The target is a toxin of the RelE/ParE family, from a type II toxin-antitoxin system of Cloacibacterium. The binding site spans its N-terminal strand and a neighbouring helix.

Target sequence: MKIQLSSIAKNDILLYARKYKSDDSSLGQKFLEEIKLKAIQISENPEQSEIIYENIRIIALDSFPINLHYTFEKETETIFITAVFKKNIAPK

The binder is a nanobody of 115 residues, starting from this sequence: QLQLVESGGGLVQAGGSMRLSCAASRNVRILMQGWHRQAPGKQRELVAKIILGTIYYADSVKGRFTISRDNTKNTVYLQMNSLKVEDTAVYYCAAFEDEELRFYWGQGTQVTVSS

Computed backbone of the complex, before any changes:
């Protein structure tokens, strides 16, 4: 099982890490560690999260209001992290 | 590529103890190493893992099983005490390494707990 990140996801991660680091330097490091934790969690069971659009699945971070978007290709045993988004708070 | 070499396992009486080992074949930075198990007719479930220095246990094994790591040998151990018949399963080592971002499974070792 292999993880790859899109250019978009890499840029998103760097942007959020800078934002959290500016609030508190330890938050930037904690954010990057949680991204790694979720990548490992996806690798343990890539199909546990339900599909939202076509092949895209979502998993949330625990300590940050952030979602990871990913796809899983069974044939190549590859997980693609396609984007990293802040959770939306929808009006009622 | 990384190979996980599991050792230990076998037949043990209920209430007994057993230790499993899992050695990684290469000296690479490992972010997670741990154990899952699969009983006949059941889905594979987490037993214990060390991930980024933090230890996690399944509720069913807390207080009975202990996971530890020997960084000098790139090896994790699972000490299983107070074994129950319900602990009977194939135990799989798992690891995630930081070089290629790959997740690996071992071949599995059978643990059978008799009453």
């Amino acid at each position: 099982m292999k993880i790859q990140l899109s250019s978009i996801a890499k840029n998103d991660i760097l942007l959020y890490a800078r934002k959290y680091k500016s609030d508190d330097s330890s938050l930037g490091q904690k954010f990057l560690e949680e991204i790694k934790l979720k990548a490992i969690q996806i690798s343990e069971n890539p199909e546990q999260s339900e599909i939202i659009y076509e092949n895209i699945r979502i998993i949330a971070l625990d300590s940050f209001p952030i979602n990871l978007h990913y796809t899983f290709e069974k044939e190549t045993e590859t997980i693609f992290i396609t984007a990293v988004f802040k959770k939306n708070i929808a009006p009622k | 590529q990384l190979q996980l070499v599991e050792s230990g396992g076998g037949l043990v009486q209920a209430g007994g103890s057993m230790r499993l080992s899992c050695a990684a074949s290469r000296n690479v930075r490992i972010l997670m190493q741990g154990w899952h198990r699969q009983a006949p007719g059941k889905q594979r479930e987490l037993v214990a893992k060390i991930i980024l220095g933090t230890i996690y246990y399944a509720d069913s094994v807390k207080g009975r099983f202990t996971i530890s790591r020997d960084n000098t040998k790139n090896t994790v151990y699972l000490q299983m005490n107070s074994l129950k018949v319900e602990d009977t399963a194939v135990y799989y080592c798992a690891a995630f390494e930081d070089e290629e971002l790959r997740f690996y499974w071992g071949q599995g070792t059978q643990v059978t707990v008799s009453s």

Residues are numbered sequentially along each chain, not by an antibody scheme. Every structure and every effect on binding here comes from computation, not experiment.

At the outset, the binder's CDR3 loop makes backbone hydrogen bonds to target Met1 and Ile3, while all three CDR loops meet the helix between target Glu33 and Glu44. Each mutant is built on and compared with the reference, the best design so far.

## Mutant 1: F103L

Briefly: F103L and binding?

Result: Predicted binding is impaired. Binder Phe103, in CDR3, makes a backbone hydrogen bond to target Met1 and rests against Met1, Ser43 and Glu44. With leucine the binder cannot be placed reliably, which suggests that the smaller side chain is a poor substitute for the ring.

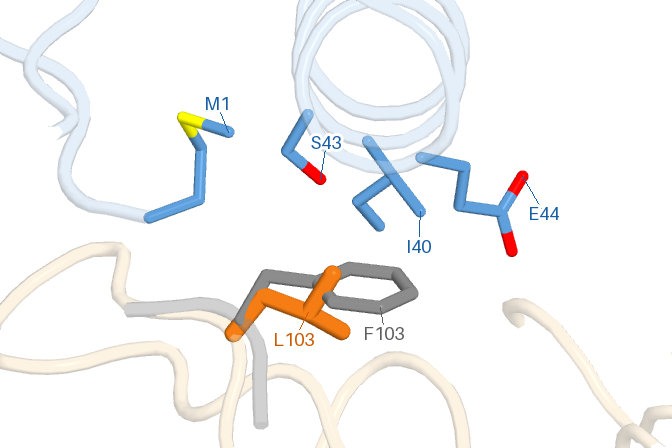
F103L beside target Met1, Ser43 and Glu44, with the old side chain gray, the new one orange and target residues blue. Throughout, dashed lines are the polar contacts of just the one model drawn; the text counts only contacts that most of the models share.

## Mutant 2: R102E+F103E

How does R102E+F103E affect recognition of the target?

Result: Predicted recognition suffers greatly. Binder Arg102 lies against the similarly charged target Lys2, so glutamate might seem a better partner. But the second swap replaces a packed ring with a charge. No dependable binding position emerges, and the two effects cannot be separated.

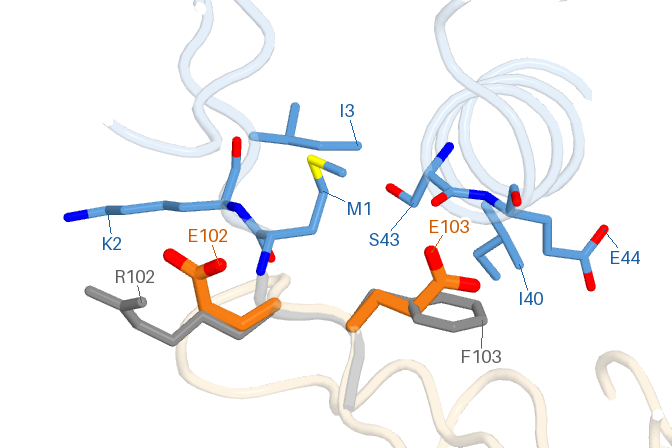
R102E+F103E laid onto the reference pose, near target Met1, Lys2, Ser43 and Glu44.

## Mutant 3: E100T

Does E100T strengthen or weaken the complex?

Result: It weakens the modelled complex sharply. Binder Glu100, in CDR3, only grazes target Lys2, yet threonine leaves the binder's placement uncertain. So faint a contact does not explain the loss.

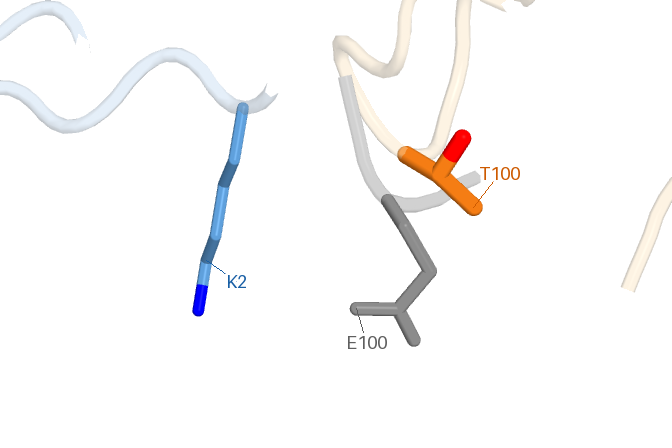
E100T beside target Lys2.

## Mutant 4: L101I

Would L101I tighten or loosen the binder's grip?

Result: The predicted grip is much looser. Binder Leu101, in CDR3, pairs its backbone with that of target Ile3, whereas the mutant has no clear binding mode. Isoleucine branches next to the backbone and may fit this spot less comfortably.

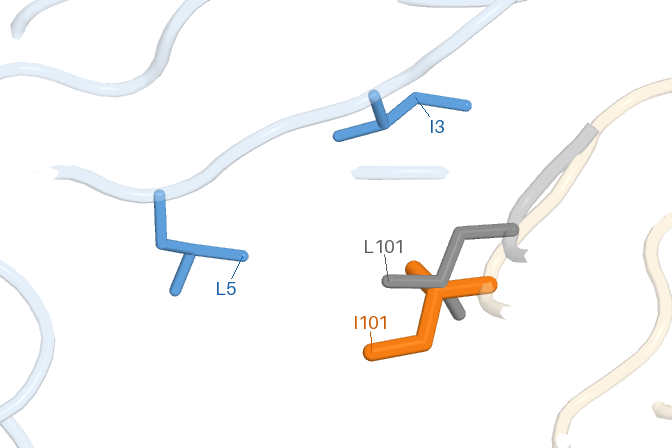
L101I near target Ile3 and Leu5.

## Mutant 5: M32L

What does M32L do to binding?

Result: It severely impairs predicted binding. Binder Met32, in CDR1, leans on target Ile40, and with leucine no reliable complex is found. Both side chains are hydrophobic, so methionine's reach and flexibility may be what matters.

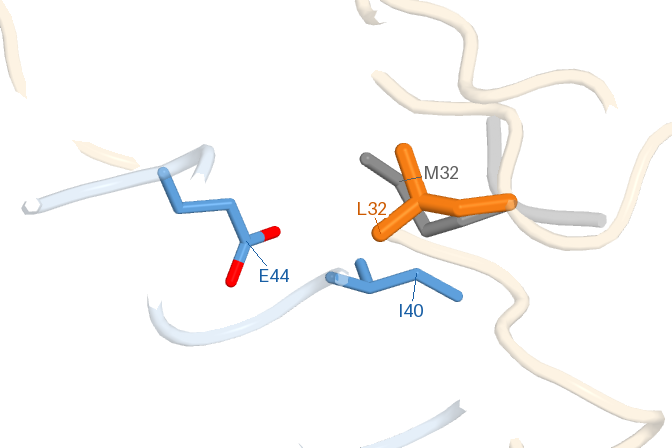
M32L near target Ile40 and Glu44.

## Mutant 6: L52M

How well does the binder recognise the target with L52M?

Result: Predicted recognition improves, and this mutant becomes the reference. Binder Leu52, in CDR2, sits against Glu33 and Leu37 of the target helix, and methionine keeps both partners. Its longer, unbranched chain may settle more closely over the same surface.

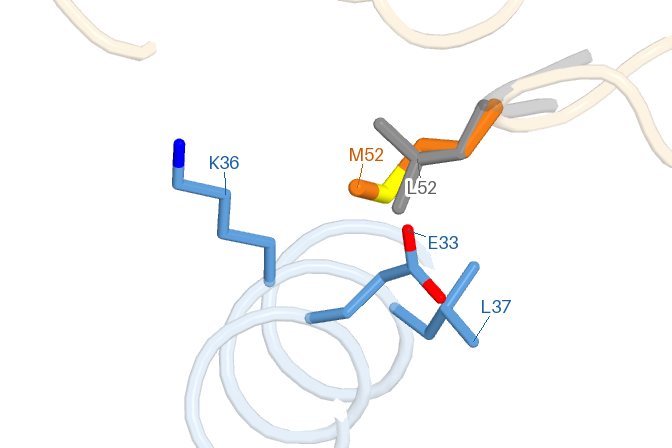
L52M beside target Glu33, Lys36 and Leu37.

## Mutant 7: M32L

With binder Met52 in place, does M32L strengthen or weaken the complex?

Result: It again weakens the modelled complex greatly. Binder Met32 still touches target Ile40 in the reference, and leucine again leaves the docking uncertain. The change in CDR2 does not make this swap tolerable.

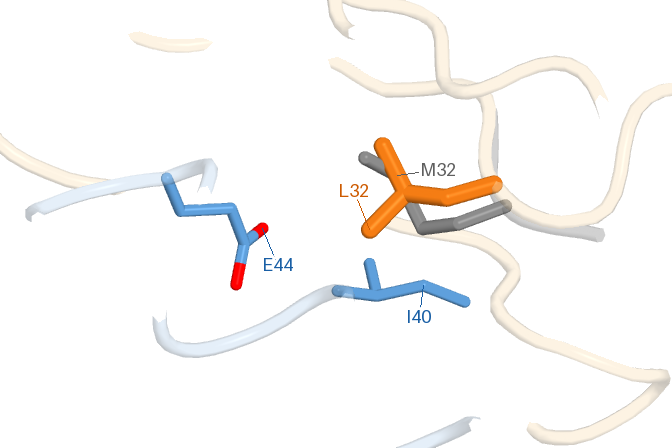
M32L with target Ile40 and Glu44.

## Mutant 8: M32V+E100Y

Is the grip firmer or weaker with M32V+E100Y?

Result: It is predicted to be far weaker, with no trustworthy pose. Binder Met32 contacts target Ile40, while binder Glu100 just brushes target Lys2 and Ile3. Valine may be too short to replace methionine, but either swap could be responsible.

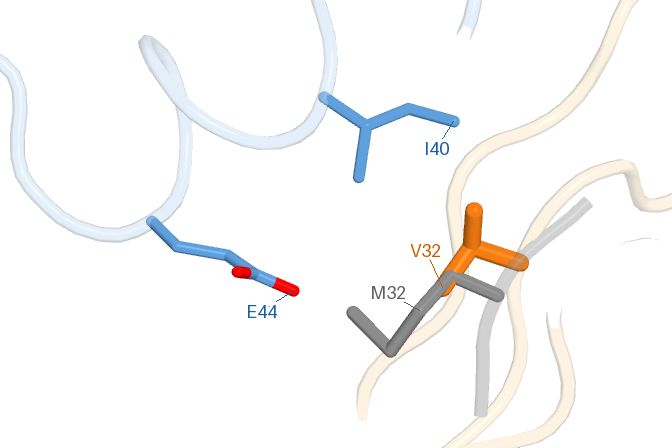
The M32V swap near target Ile40 and Glu44.

## Mutant 9: F103L

Briefly: F103L and binding, now that the binder carries Met52?

Result: Predicted binding is impaired again. Leucine keeps the backbone hydrogen bond to target Met1 and the contacts with Ser43 and Glu44, but no longer packs against Met1. The broader phenylalanine ring probably covers this patch better.

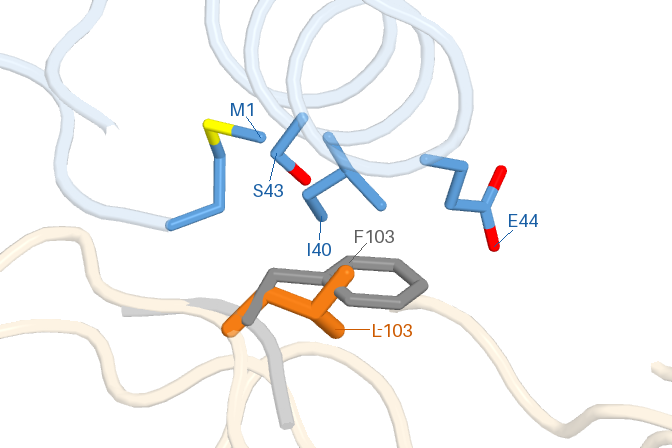
F103L among target Met1, Ile40, Ser43 and Glu44.

## Mutant 10: F96Y+F103L

What happens to recognition with F96Y+F103L?

Result: Computed recognition suffers badly, and the binder's position becomes uncertain. In the reference, binder Phe96 in CDR3 spans target Ile3, Ile40 and Ser43, linking strand and helix. F103L alone costs less, so tyrosine appears to add harm, perhaps by pushing a hydroxyl into a largely nonpolar space.

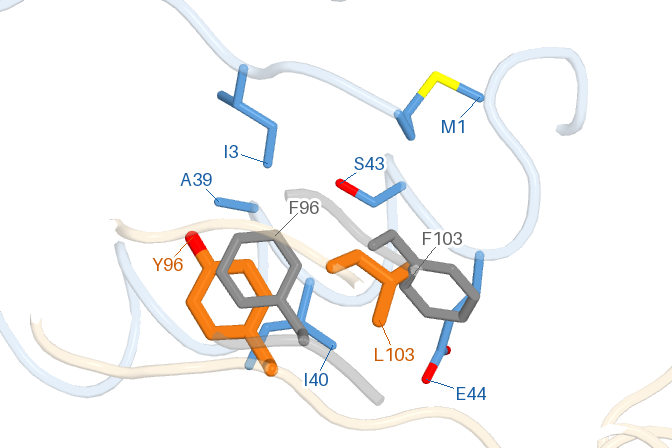
F96Y+F103L near target Met1, Ile3, Ile40, Ser43 and Glu44.

## Mutant 11: E100D

Does E100D make the complex stronger or weaker?

Result: Weaker, by prediction. Aspartate keeps the charge of binder Glu100 and, like it, only skims target Lys2 and Ile3. The contacts offer no reason why the shorter side chain does worse.

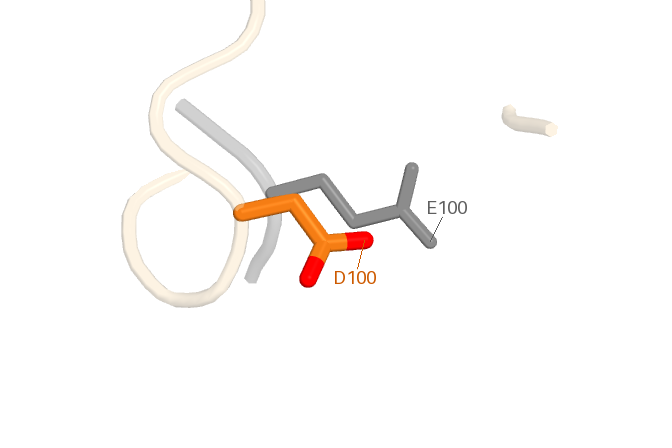
E100D, with no target residue close enough to be drawn.

## Mutant 12: R102L

Could you say whether R102L weakens or strengthens the grip?

Result: It weakens the predicted grip. Leucine still lies against target Lys2 and removes the pairing of positive charges, but binder Phe96 loses contact with target Ser43. Arginine may help position the loop in a way that outweighs any repulsion.

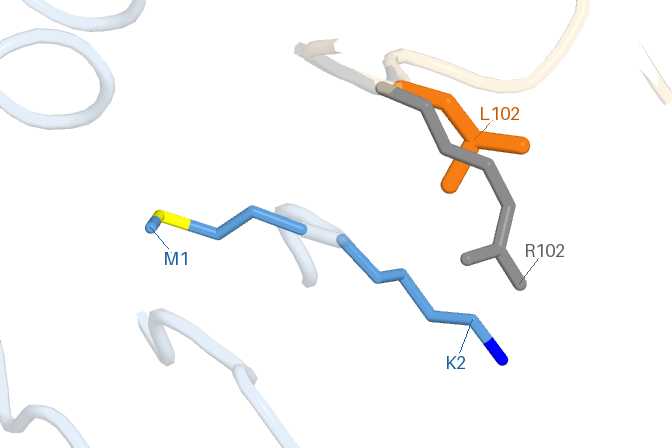
R102L beside target Met1 and Lys2.

## Mutant 13: F103R

What does F103R mean for binding?

Result: Predicted binding is heavily impaired, and no reliable pose remains. Arginine could in principle pair with target Glu44, but a flexible, charged chain seems unable to replace the ring's packing against target Met1, Ser43 and Glu44.

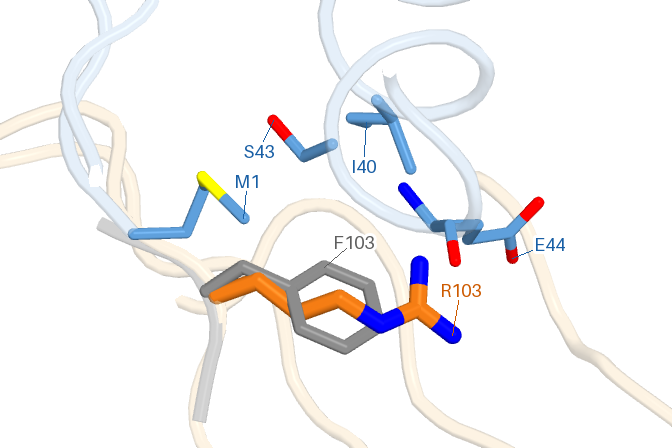
F103R laid onto the reference pose, near target Met1, Ser43 and Glu44.

## Mutant 14: K49I

Can you explain how K49I affects recognition?

Result: Modelled recognition suffers greatly. Binder Lys49, in CDR2, forms a salt bridge with target Glu44, which isoleucine cannot do. The mutant has no well-defined placement, suggesting that this charge pair helps anchor the binder on the helix.

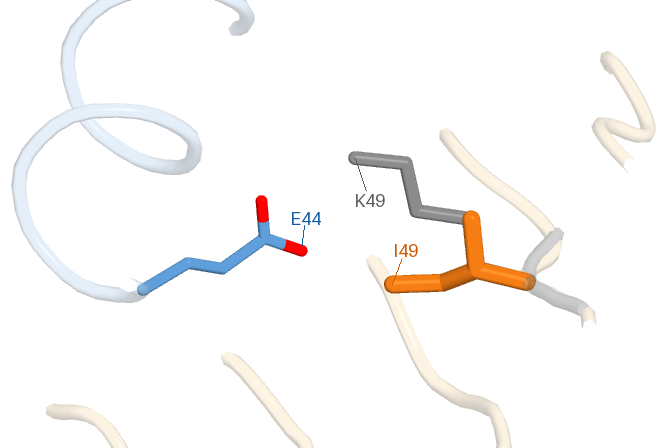
K49I laid onto the reference pose, beside target Glu44.

## Mutant 15: L101W

Does L101W strengthen or weaken the complex?

Result: It strengthens the modelled complex greatly, and joins L52M in the reference. Binder Leu101 contacts only target Ile3, through packing and a backbone hydrogen bond. Tryptophan keeps both and also reaches target Leu5 on the strand and Lys36 and Ala39 on the helix. Its large ring system probably fills the space between the two, more than making up for a lost contact between binder Phe96 and target Ser43.

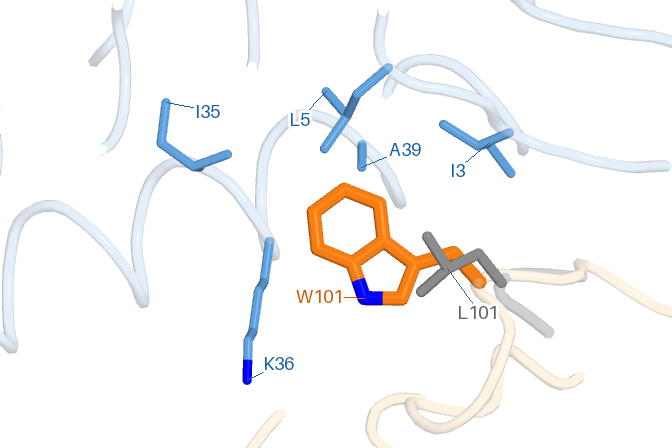
L101W among target Ile3, Leu5, Ile35, Lys36 and Ala39.

## Mutant 16: V28P+L31V

Would V28P+L31V loosen or tighten the grip?

Result: The predicted grip tightens, and both CDR1 swaps enter the reference. Binder position 28 has no lasting target contact before or after. Binder Leu31 presses on target Lys36 and Ile40, whereas valine hardly reaches Ile40, and binder Asp98 now gains packing against Lys36. Valine may make room for that contact, or proline may stiffen the loop, but neither swap is tested alone.

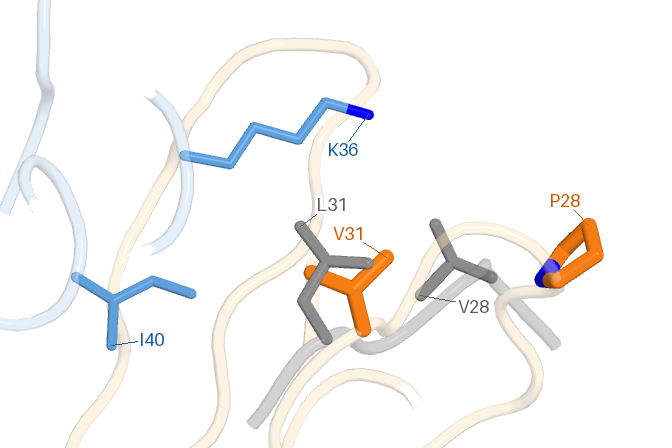
V28P+L31V with target Lys36 and Ile40.

## Mutant 17: F103H

Briefly: F103H and binding?

Result: Predicted binding is strongly impaired. Histidine retains the backbone hydrogen bond to target Met1 and the contact with Ser43, but loses the packing against Glu44. A smaller, more polar ring appears to be insufficient here.

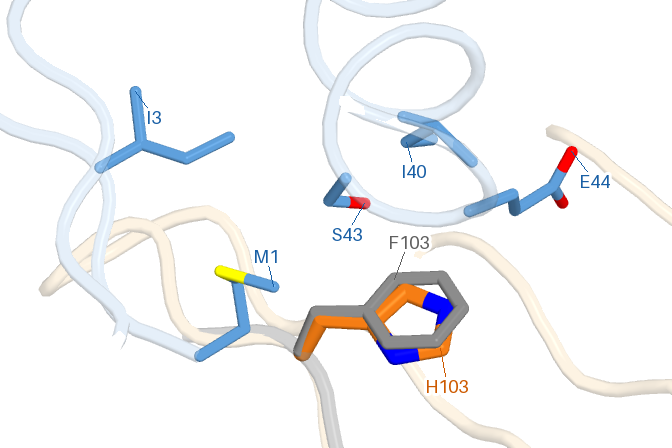
F103H near target Met1, Ser43 and Glu44.

## Mutant 18: D98Y

How does recognition respond to D98Y?

Result: It is predicted to suffer markedly. Binder Asp98, in CDR3, lies against target Lys36 and forms a salt bridge with it. Tyrosine stays in contact and makes a hydrogen bond involving the backbone, but the charge pair is gone, which is the likely cost.

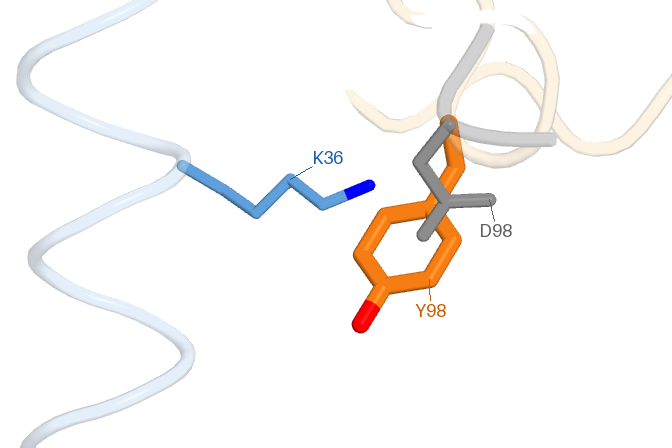
D98Y beside target Lys36.

## Mutant 19: R102D

Is the complex stronger or weaker with R102D?

Result: The modelled complex is much weaker. Aspartate forms a salt bridge with target Lys2 but loses the packing that binder Arg102 makes against it. Leucine, which keeps that packing, costs less, so side-chain contact may matter more here than complementary charge.

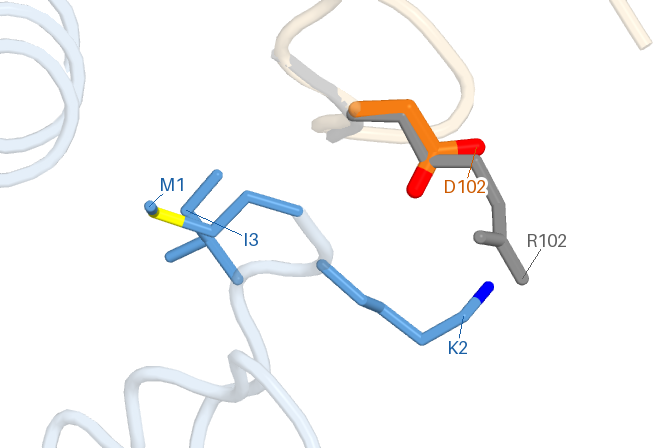
R102D near target Met1, Lys2 and Ile3.

## The resulting design

The best design overall carries V28P+L31V+L52M+L101W. It is predicted to bind far better than the starting nanobody, and its interface is modelled with confidence.

Final sequence: QLQLVESGGGLVQAGGSMRLSCAASRNPRIVMQGWHRQAPGKQRELVAKIIMGTIYYADSVKGRFTISRDNTKNTVYLQMNSLKVEDTAVYYCAAFEDEEWRFYWGQGTQVTVSS

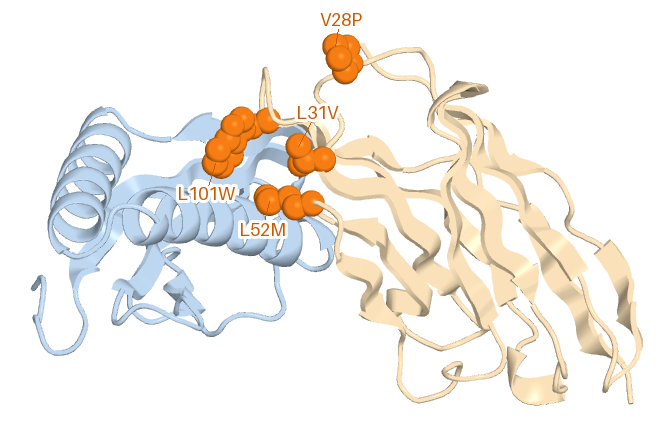
The whole final complex, with the target pale blue, the binder pale orange and the side chains that differ from the start as orange spheres.

## What does this target want from a binder?

Along the target strand, the predictions favor a CDR3 that makes backbone hydrogen bonds to Met1 and Ile3 and carries large aromatic side chains. Binder Trp101 and Phe96 each bridge strand and helix, while binder Phe103 covers target Ser43 and Glu44.

On the helix, they favor hydrophobic packing flanked by salt bridges. Binder Met32, Ile51 and Met52 together cover target Leu37 and Ile40, with flexible methionine preferred to leucine at both 32 and 52. Binder Lys49 supplies a positive charge for target Glu44, and binder Asp98 a negative one for target Lys36. In CDR1, Pro28 and Val31 are favored as a pair.

The predictions argue against removing either salt bridge, putting isoleucine at binder position 101, or giving position 103 a smaller, polar or charged side chain. They also favor keeping binder Glu100, despite its faint contacts, and Arg102, despite the positive charge of target Lys2 beside it.